# Nanobody swaps against a Glyoxalase/Bleomycin resistance protein/Dioxygenase superfamily protein

Target, from Pseudomonadota: MATNPAPADCRMTRSASYFLVDDVFATAEFYRDVLGFTFDEFFGVPPSFVMVQRDDVTIMFRQVRPPRAAVARPNSTIMDETFDTYIHVSNVDQLAAELRAKKADIVEGPVDRIYDMRELLVRDCNGYVIAFGQG

Starting nanobody binder, numbered sequentially: QVQLVESGGGLVQPGGSLRLSCAASGFTFSDLVLNWYRQVPGQGLEWVTSITKSSSTYYADSVKGRFTVSRDNPKSTVSLQMNSLKPEDTGVYYCMAYPYGRATDQHWGQGTQVTVSS

Every structure and effect reported here came from a computed prediction of the interface, not from measurement.

## CDR3 at target Asp22

Round 1 put A103S on the binder, and predicted affinity decreased relative to the starting design. In the binder's CDR3 loop, Ala103 had hydrogen-bonded through its backbone to target Asp22 and rested against target Asp23. Serine kept a backbone link to Asp22 and reached target Gln63, but the Asp23 packing disappeared, as did a backbone bond from binder Thr104 to Asp22. Those losses may have outweighed the new polar contact.

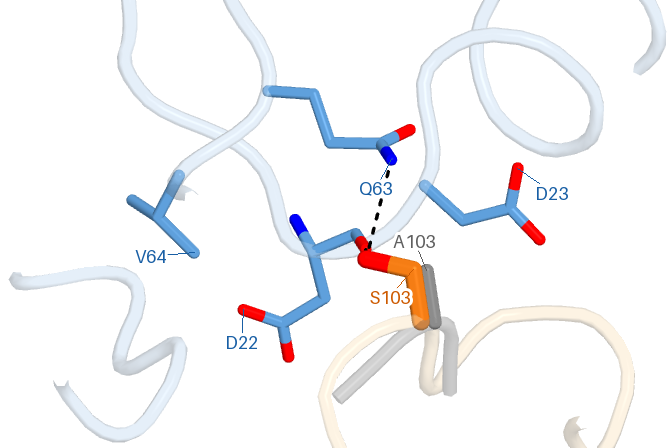
A103S near Asp22, Asp23 and Gln63, with the old side chain gray, the new one orange and target residues blue. These views use one predicted model apiece and draw its polar contacts as dashes; the text goes by what most predictions agree on, which may be fewer bonds.

After Y58F and A103R in round 2, the interface was plausibly far less stable. In CDR2, Phe58 kept the tyrosine's contacts with target Phe25 and Phe42 and added Pro47, while binder Ser50 left Phe25. Arg103 lay against target Asp22, Gln63 and Pro66 without forming a salt bridge, and lost alanine's Asp23 packing and backbone-to-backbone bond with Asp22. The round could not assign the drop to either swap.

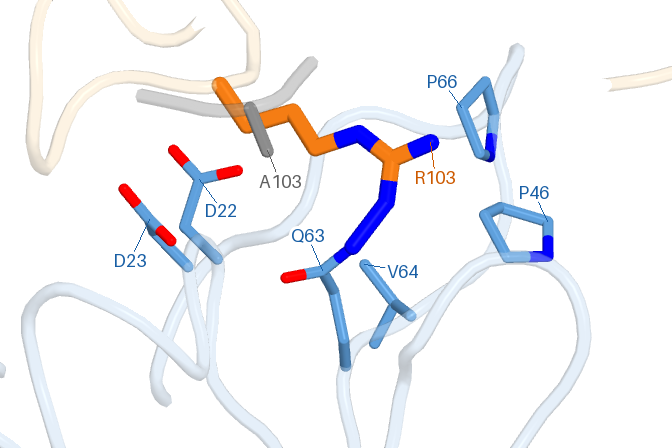
A103R among target Asp22, Asp23, Gln63 and Pro66.

## CDR2 at target Phe25 and Phe42

Given Y58R and Y98L in round 3, the binder was predicted to bind far worse than the running best. Binder Tyr58 had sat against target Phe25 and Phe42, and Tyr98 of CDR3 against target Asp23. The variant could not be placed reliably, so its contacts were unknown. Putting a charge beside a hydrophobic patch was one possible cost, and removing the ring at 98 was another.

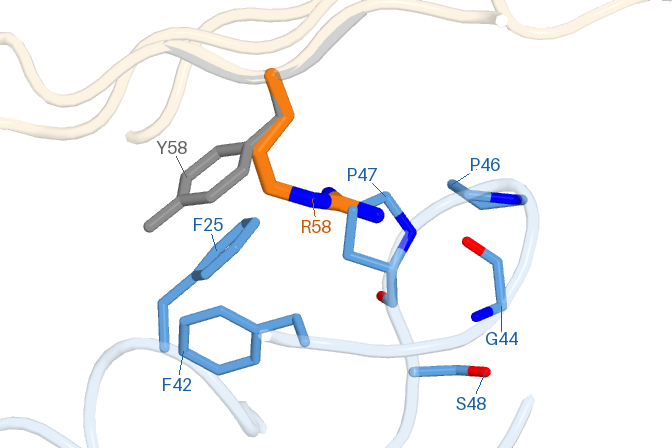
Y58R, laid onto the earlier design's pose, near target Phe25, Phe42 and Pro47.

Carrying T52Y and Y58M in round 4, the complex appeared far less stable than the running best. Both original CDR2 residues had touched target Phe25, and again the variant had no dependable pose. A bulky tyrosine might have crowded position 52, or flexible methionine might have been a poor substitute for the flat ring at 58.

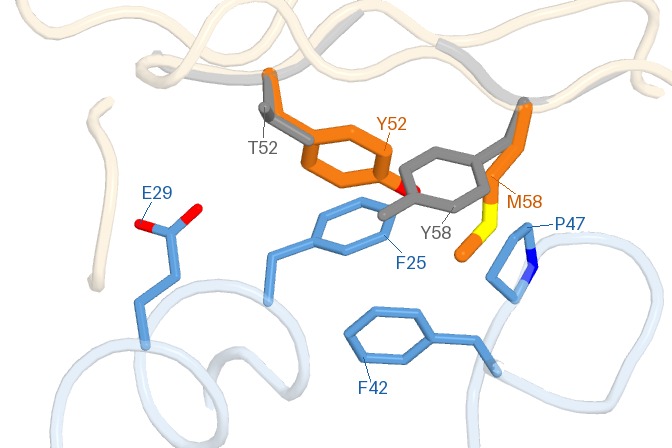
T52Y and Y58M, laid onto the earlier design's pose, near target Phe25, Glu29 and Phe42.

## CDR3 between the target's loops

Round 5 introduced A103Q and T104E, and modelled affinity fell relative to the running best. Gln103 reached farther than alanine, hydrogen-bonding to the backbones of target Asp22 and Val64 and lying against Gln63 and Pro66. Binder Thr104 had made a backbone bond to Asp22 and touched target Ala70. Glu104 did neither, and brought a negative charge close to Asp22. Repulsion was a reasonable explanation, though the glutamate was not tested alone.

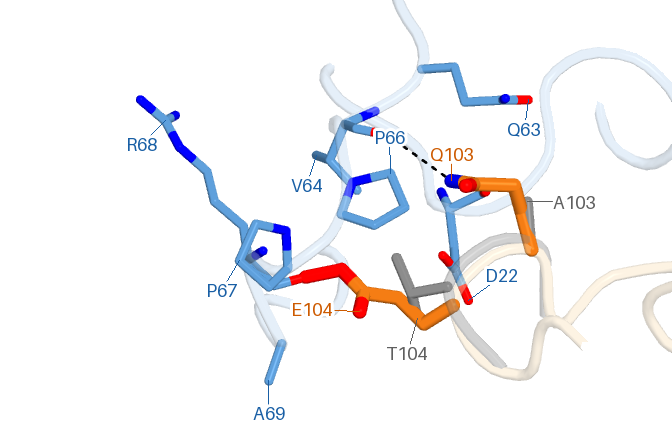
A103Q and T104E near target Asp22, Gln63, Val64 and Pro66.

## CDR2 and CDR3 around the target's helix

With S56M and Y58F in round 6, the interface was plausibly more stable, and this design became the running best. Ser56 of CDR2 had made no lasting contact, whereas the longer methionine reached target Glu29 and Phe42. Phe58 again added target Pro47 to its contacts with Phe25 and Phe42, and binder Ser50 again left Phe25. Broader nonpolar coverage of the patch probably helped, with the credit belonging to the pair.

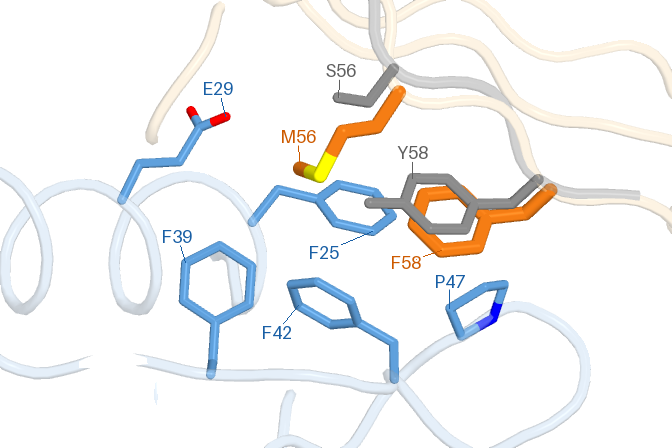
S56M and Y58F beside target Phe25, Glu29, Phe42 and Pro47.

Once given F58A and Y100W in round 7, the binder was expected to bind worse. Ala58 still touched target Phe25 but no longer reached Phe42 or Pro47. In CDR3, Trp100 kept the tyrosine's contact with target Ala26 and its hydrogen bond to Glu29, but stopped packing against Glu29. Binder Ser50 and Thr52 gained contacts, while Ala103 and Thr104 lost bonds to target Asp22. Either the uncovered patch or the loosened CDR3 could have been responsible.

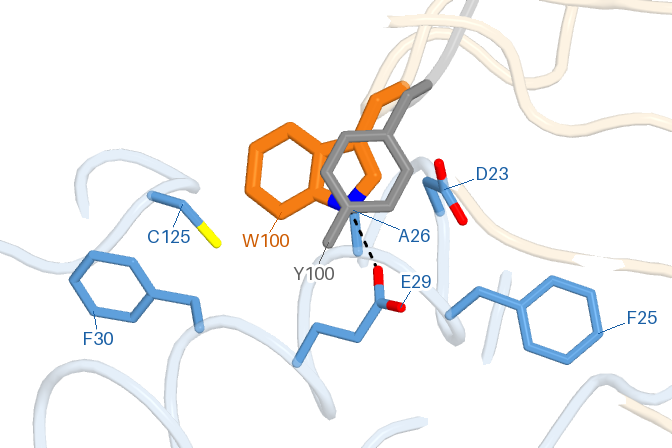
Y100W near target Asp23, Ala26 and Glu29.

Carrying Y100S and T104H in round 8, the complex appeared more stable than the running best, and both swaps were kept. Ser100 gave up the tyrosine's hold on target Ala26 and Glu29 and only grazed the surface. His104 preserved threonine's hydrogen bonds to target Asp22 and contact with Arg68, and also packed against Asp22 and Ala69. Elsewhere, binder Ser50 regained target Phe25, Thr52 bonded to target Glu29, and Met56 reached target Phe39. The histidine ring may have filled its site better, or the smaller residue at 100 may have let CDR2 settle.

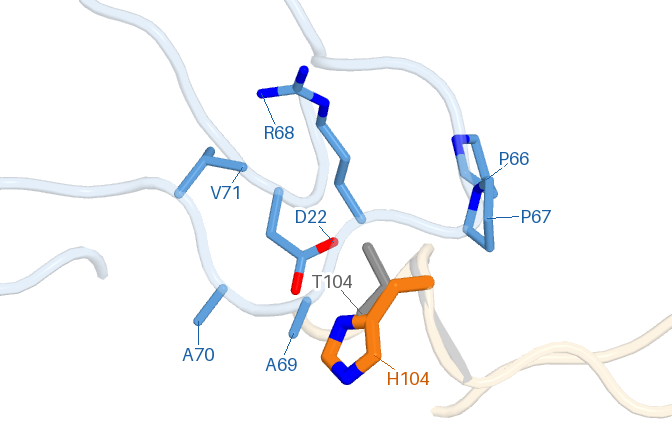
T104H beside target Asp22, Arg68 and Ala69.

Round 9 placed F58Q and P99G on the binder, and predicted affinity roughly matched the running best, which stayed unchanged. Gln58 touched target Phe25, Phe42 and Pro47 as phenylalanine had. In CDR3, position 99 only brushed target Asp23, whether proline or glycine. Binder Thr52, Met56 and His104 gained some packing. A ring at 58 thus seemed dispensable in this pairing, perhaps because glutamine covered the same surface.

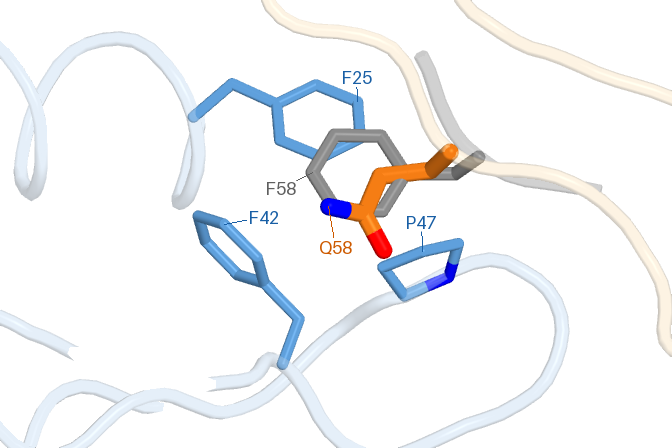
F58Q against target Phe25, Phe42 and Pro47.

After S100R in round 10, the interface was plausibly far less stable. Where the binder's serine had hardly met the target, arginine lay against target Ala26 and formed a salt bridge with Glu29. These favorable-looking contacts did not explain the drop. Confining a long, charged side chain and stripping away its water may have cost more than the bridge returned.

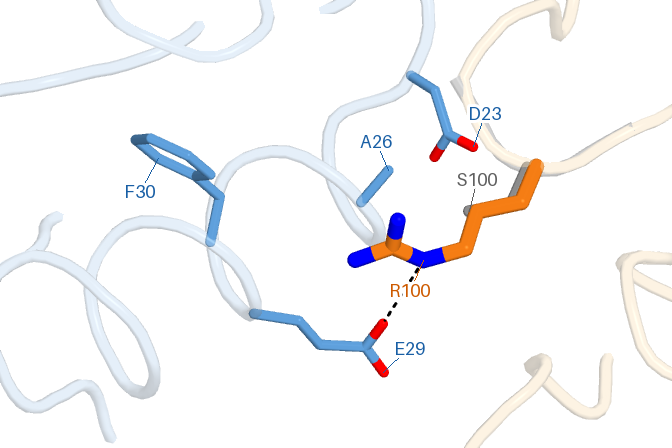
S100R near target Asp23, Ala26 and Glu29.

## CDR3 along target Asp22, Asp23 and Gln63 to Ala69

Given A103S in round 11, the binder was predicted to bind about as well as the running best, and the swap was not kept. Serine retained alanine's backbone bond to target Asp22 and added hydrogen bonds to Asp22 and Gln63. Unlike in round 1, the packing against target Asp23 survived, which may be why the same swap now did no evident harm.

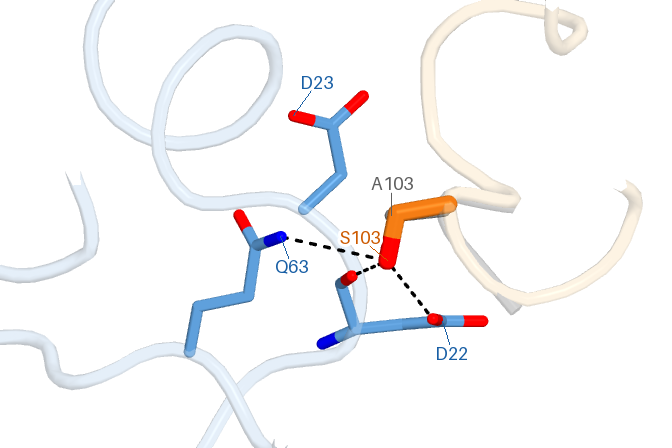
A103S beside target Asp22, Asp23 and Gln63.

Carrying A103R in round 12, the complex appeared more stable and became the running best. Arginine kept alanine's contacts, formed a salt bridge with target Asp22, bonded to the backbones of Asp22 and Val64, and lay along Gln63 and Pro67. Binder His104 traded its packing against Asp22 for Pro67. In round 2, arginine had lacked both the bridge and the Asp23 contact, so its value in this acidic region seemed to depend on the surrounding binder residues.

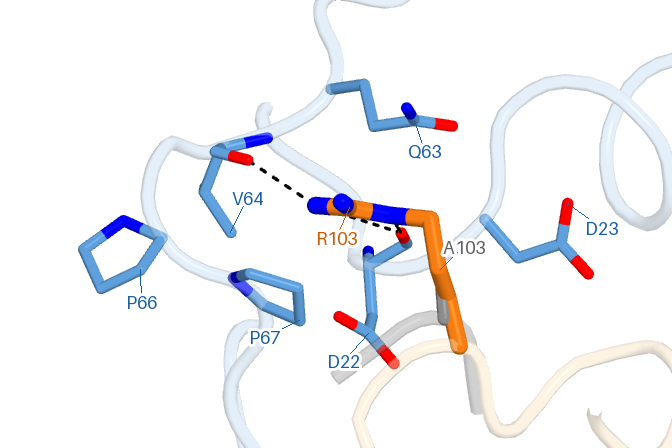
A103R among target Asp22, Asp23, Gln63, Val64 and Pro67.

Round 13 brought R103S and Q106L, and computed affinity decreased sharply relative to the running best. Ser103 hydrogen-bonded to target Asp22 and Gln63 but lacked arginine's salt bridge, Val64 bond and packing. Farther along CDR3, Gln106 had skimmed target Pro67, whereas leucine rested on Pro66. Binder His104 lost contact with target Pro67 and Arg68. Removing arginine probably contributed, but the leucine's share was not isolated.

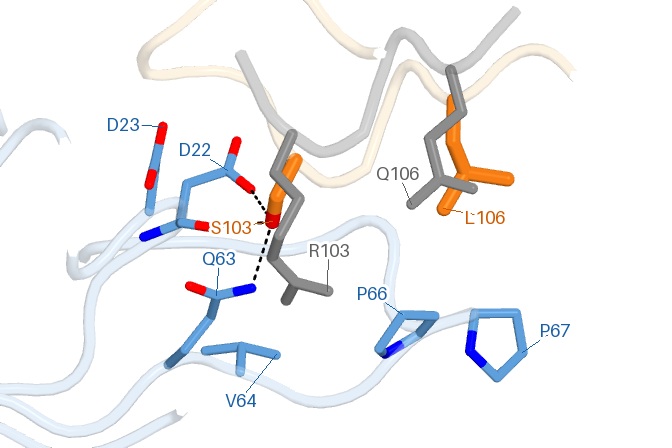
R103S and Q106L near target Asp22, Gln63, Pro66 and Pro67.

Following P99A in round 14, the interface was plausibly less stable. Both side chains made only glancing contact with target Asp23. However, binder Ser54 in CDR2 lost its contacts with target Glu29 and Arg32, while His104 regained packing against target Asp22. The effect seemed indirect, and lost proline rigidity was an incomplete explanation, since glycine had been tolerated alongside F58Q.

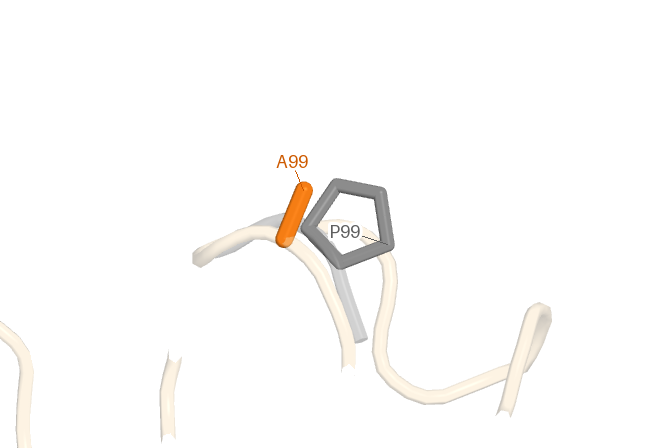
P99A, with no target residue close enough to be drawn.

Given R103G in round 15, the binder was expected to bind worse than the running best. Glycine held target Asp22 through backbone bonds alone, without the salt bridge, the bond to Val64 or any packing. Binder Ser54 again let go of target Glu29 and Arg32, and His104 again packed against Asp22. This single swap supported a contribution from the arginine side chain itself.

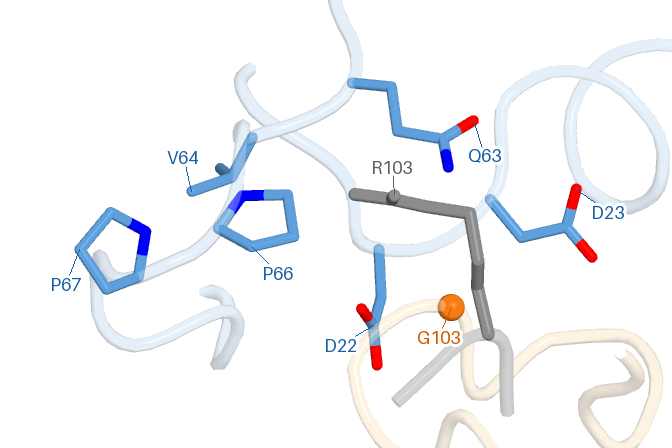
R103G near target Asp22, Asp23, Gln63 and Val64.

## The whole interface

The best design overall came from round 12 and carried S56M, Y58F, Y100S, A103R and T104H. Its interface was modelled with confidence, and it was predicted to bind far better than the starting nanobody.

Final binder: QVQLVESGGGLVQPGGSLRLSCAASGFTFSDLVLNWYRQVPGQGLEWVTSITKSSMTFYADSVKGRFTVSRDNPKSTVSLQMNSLKPEDTGVYYCMAYPSGRRHDQHWGQGTQVTVSS

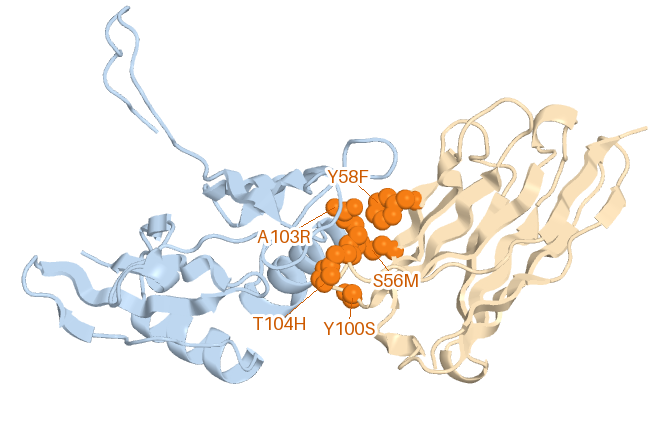
The final complex, with the target pale blue, the binder pale orange and side chains that differ from the start as orange spheres.

The predictions favored broad coverage of the target's hydrophobic patch. Binder Phe58 covered target Phe25, Phe42 and Pro47, and a long nonpolar side chain at 56 extended to Glu29 and Phe39. Among unchanged binder residues, Val33, Ser50 and Thr52 met target Phe25, and framework Trp47 lay along target Val45 to Pro47. The small polar residues Thr52 and Ser54 bonded to target Glu29, with Ser54 also reaching Arg32.

At the target's acidic Asp22 and Asp23, the predictions favored CDR3 backbone hydrogen bonds from positions 101, 103 and 104, with Tyr98 packed alongside. They preferred arginine at 103 where it formed a salt bridge with Asp22, and histidine at 104 paired with a small serine at 100.

They disfavored arginine at binder position 100, alanine at 99 and glycine in place of Arg103. Glutamate at 104 and alanine, arginine or methionine at 58 also fared poorly, though only in paired swaps. Added contacts alone did not ensure a predicted gain, and the same swap could fare differently once its neighbors had changed.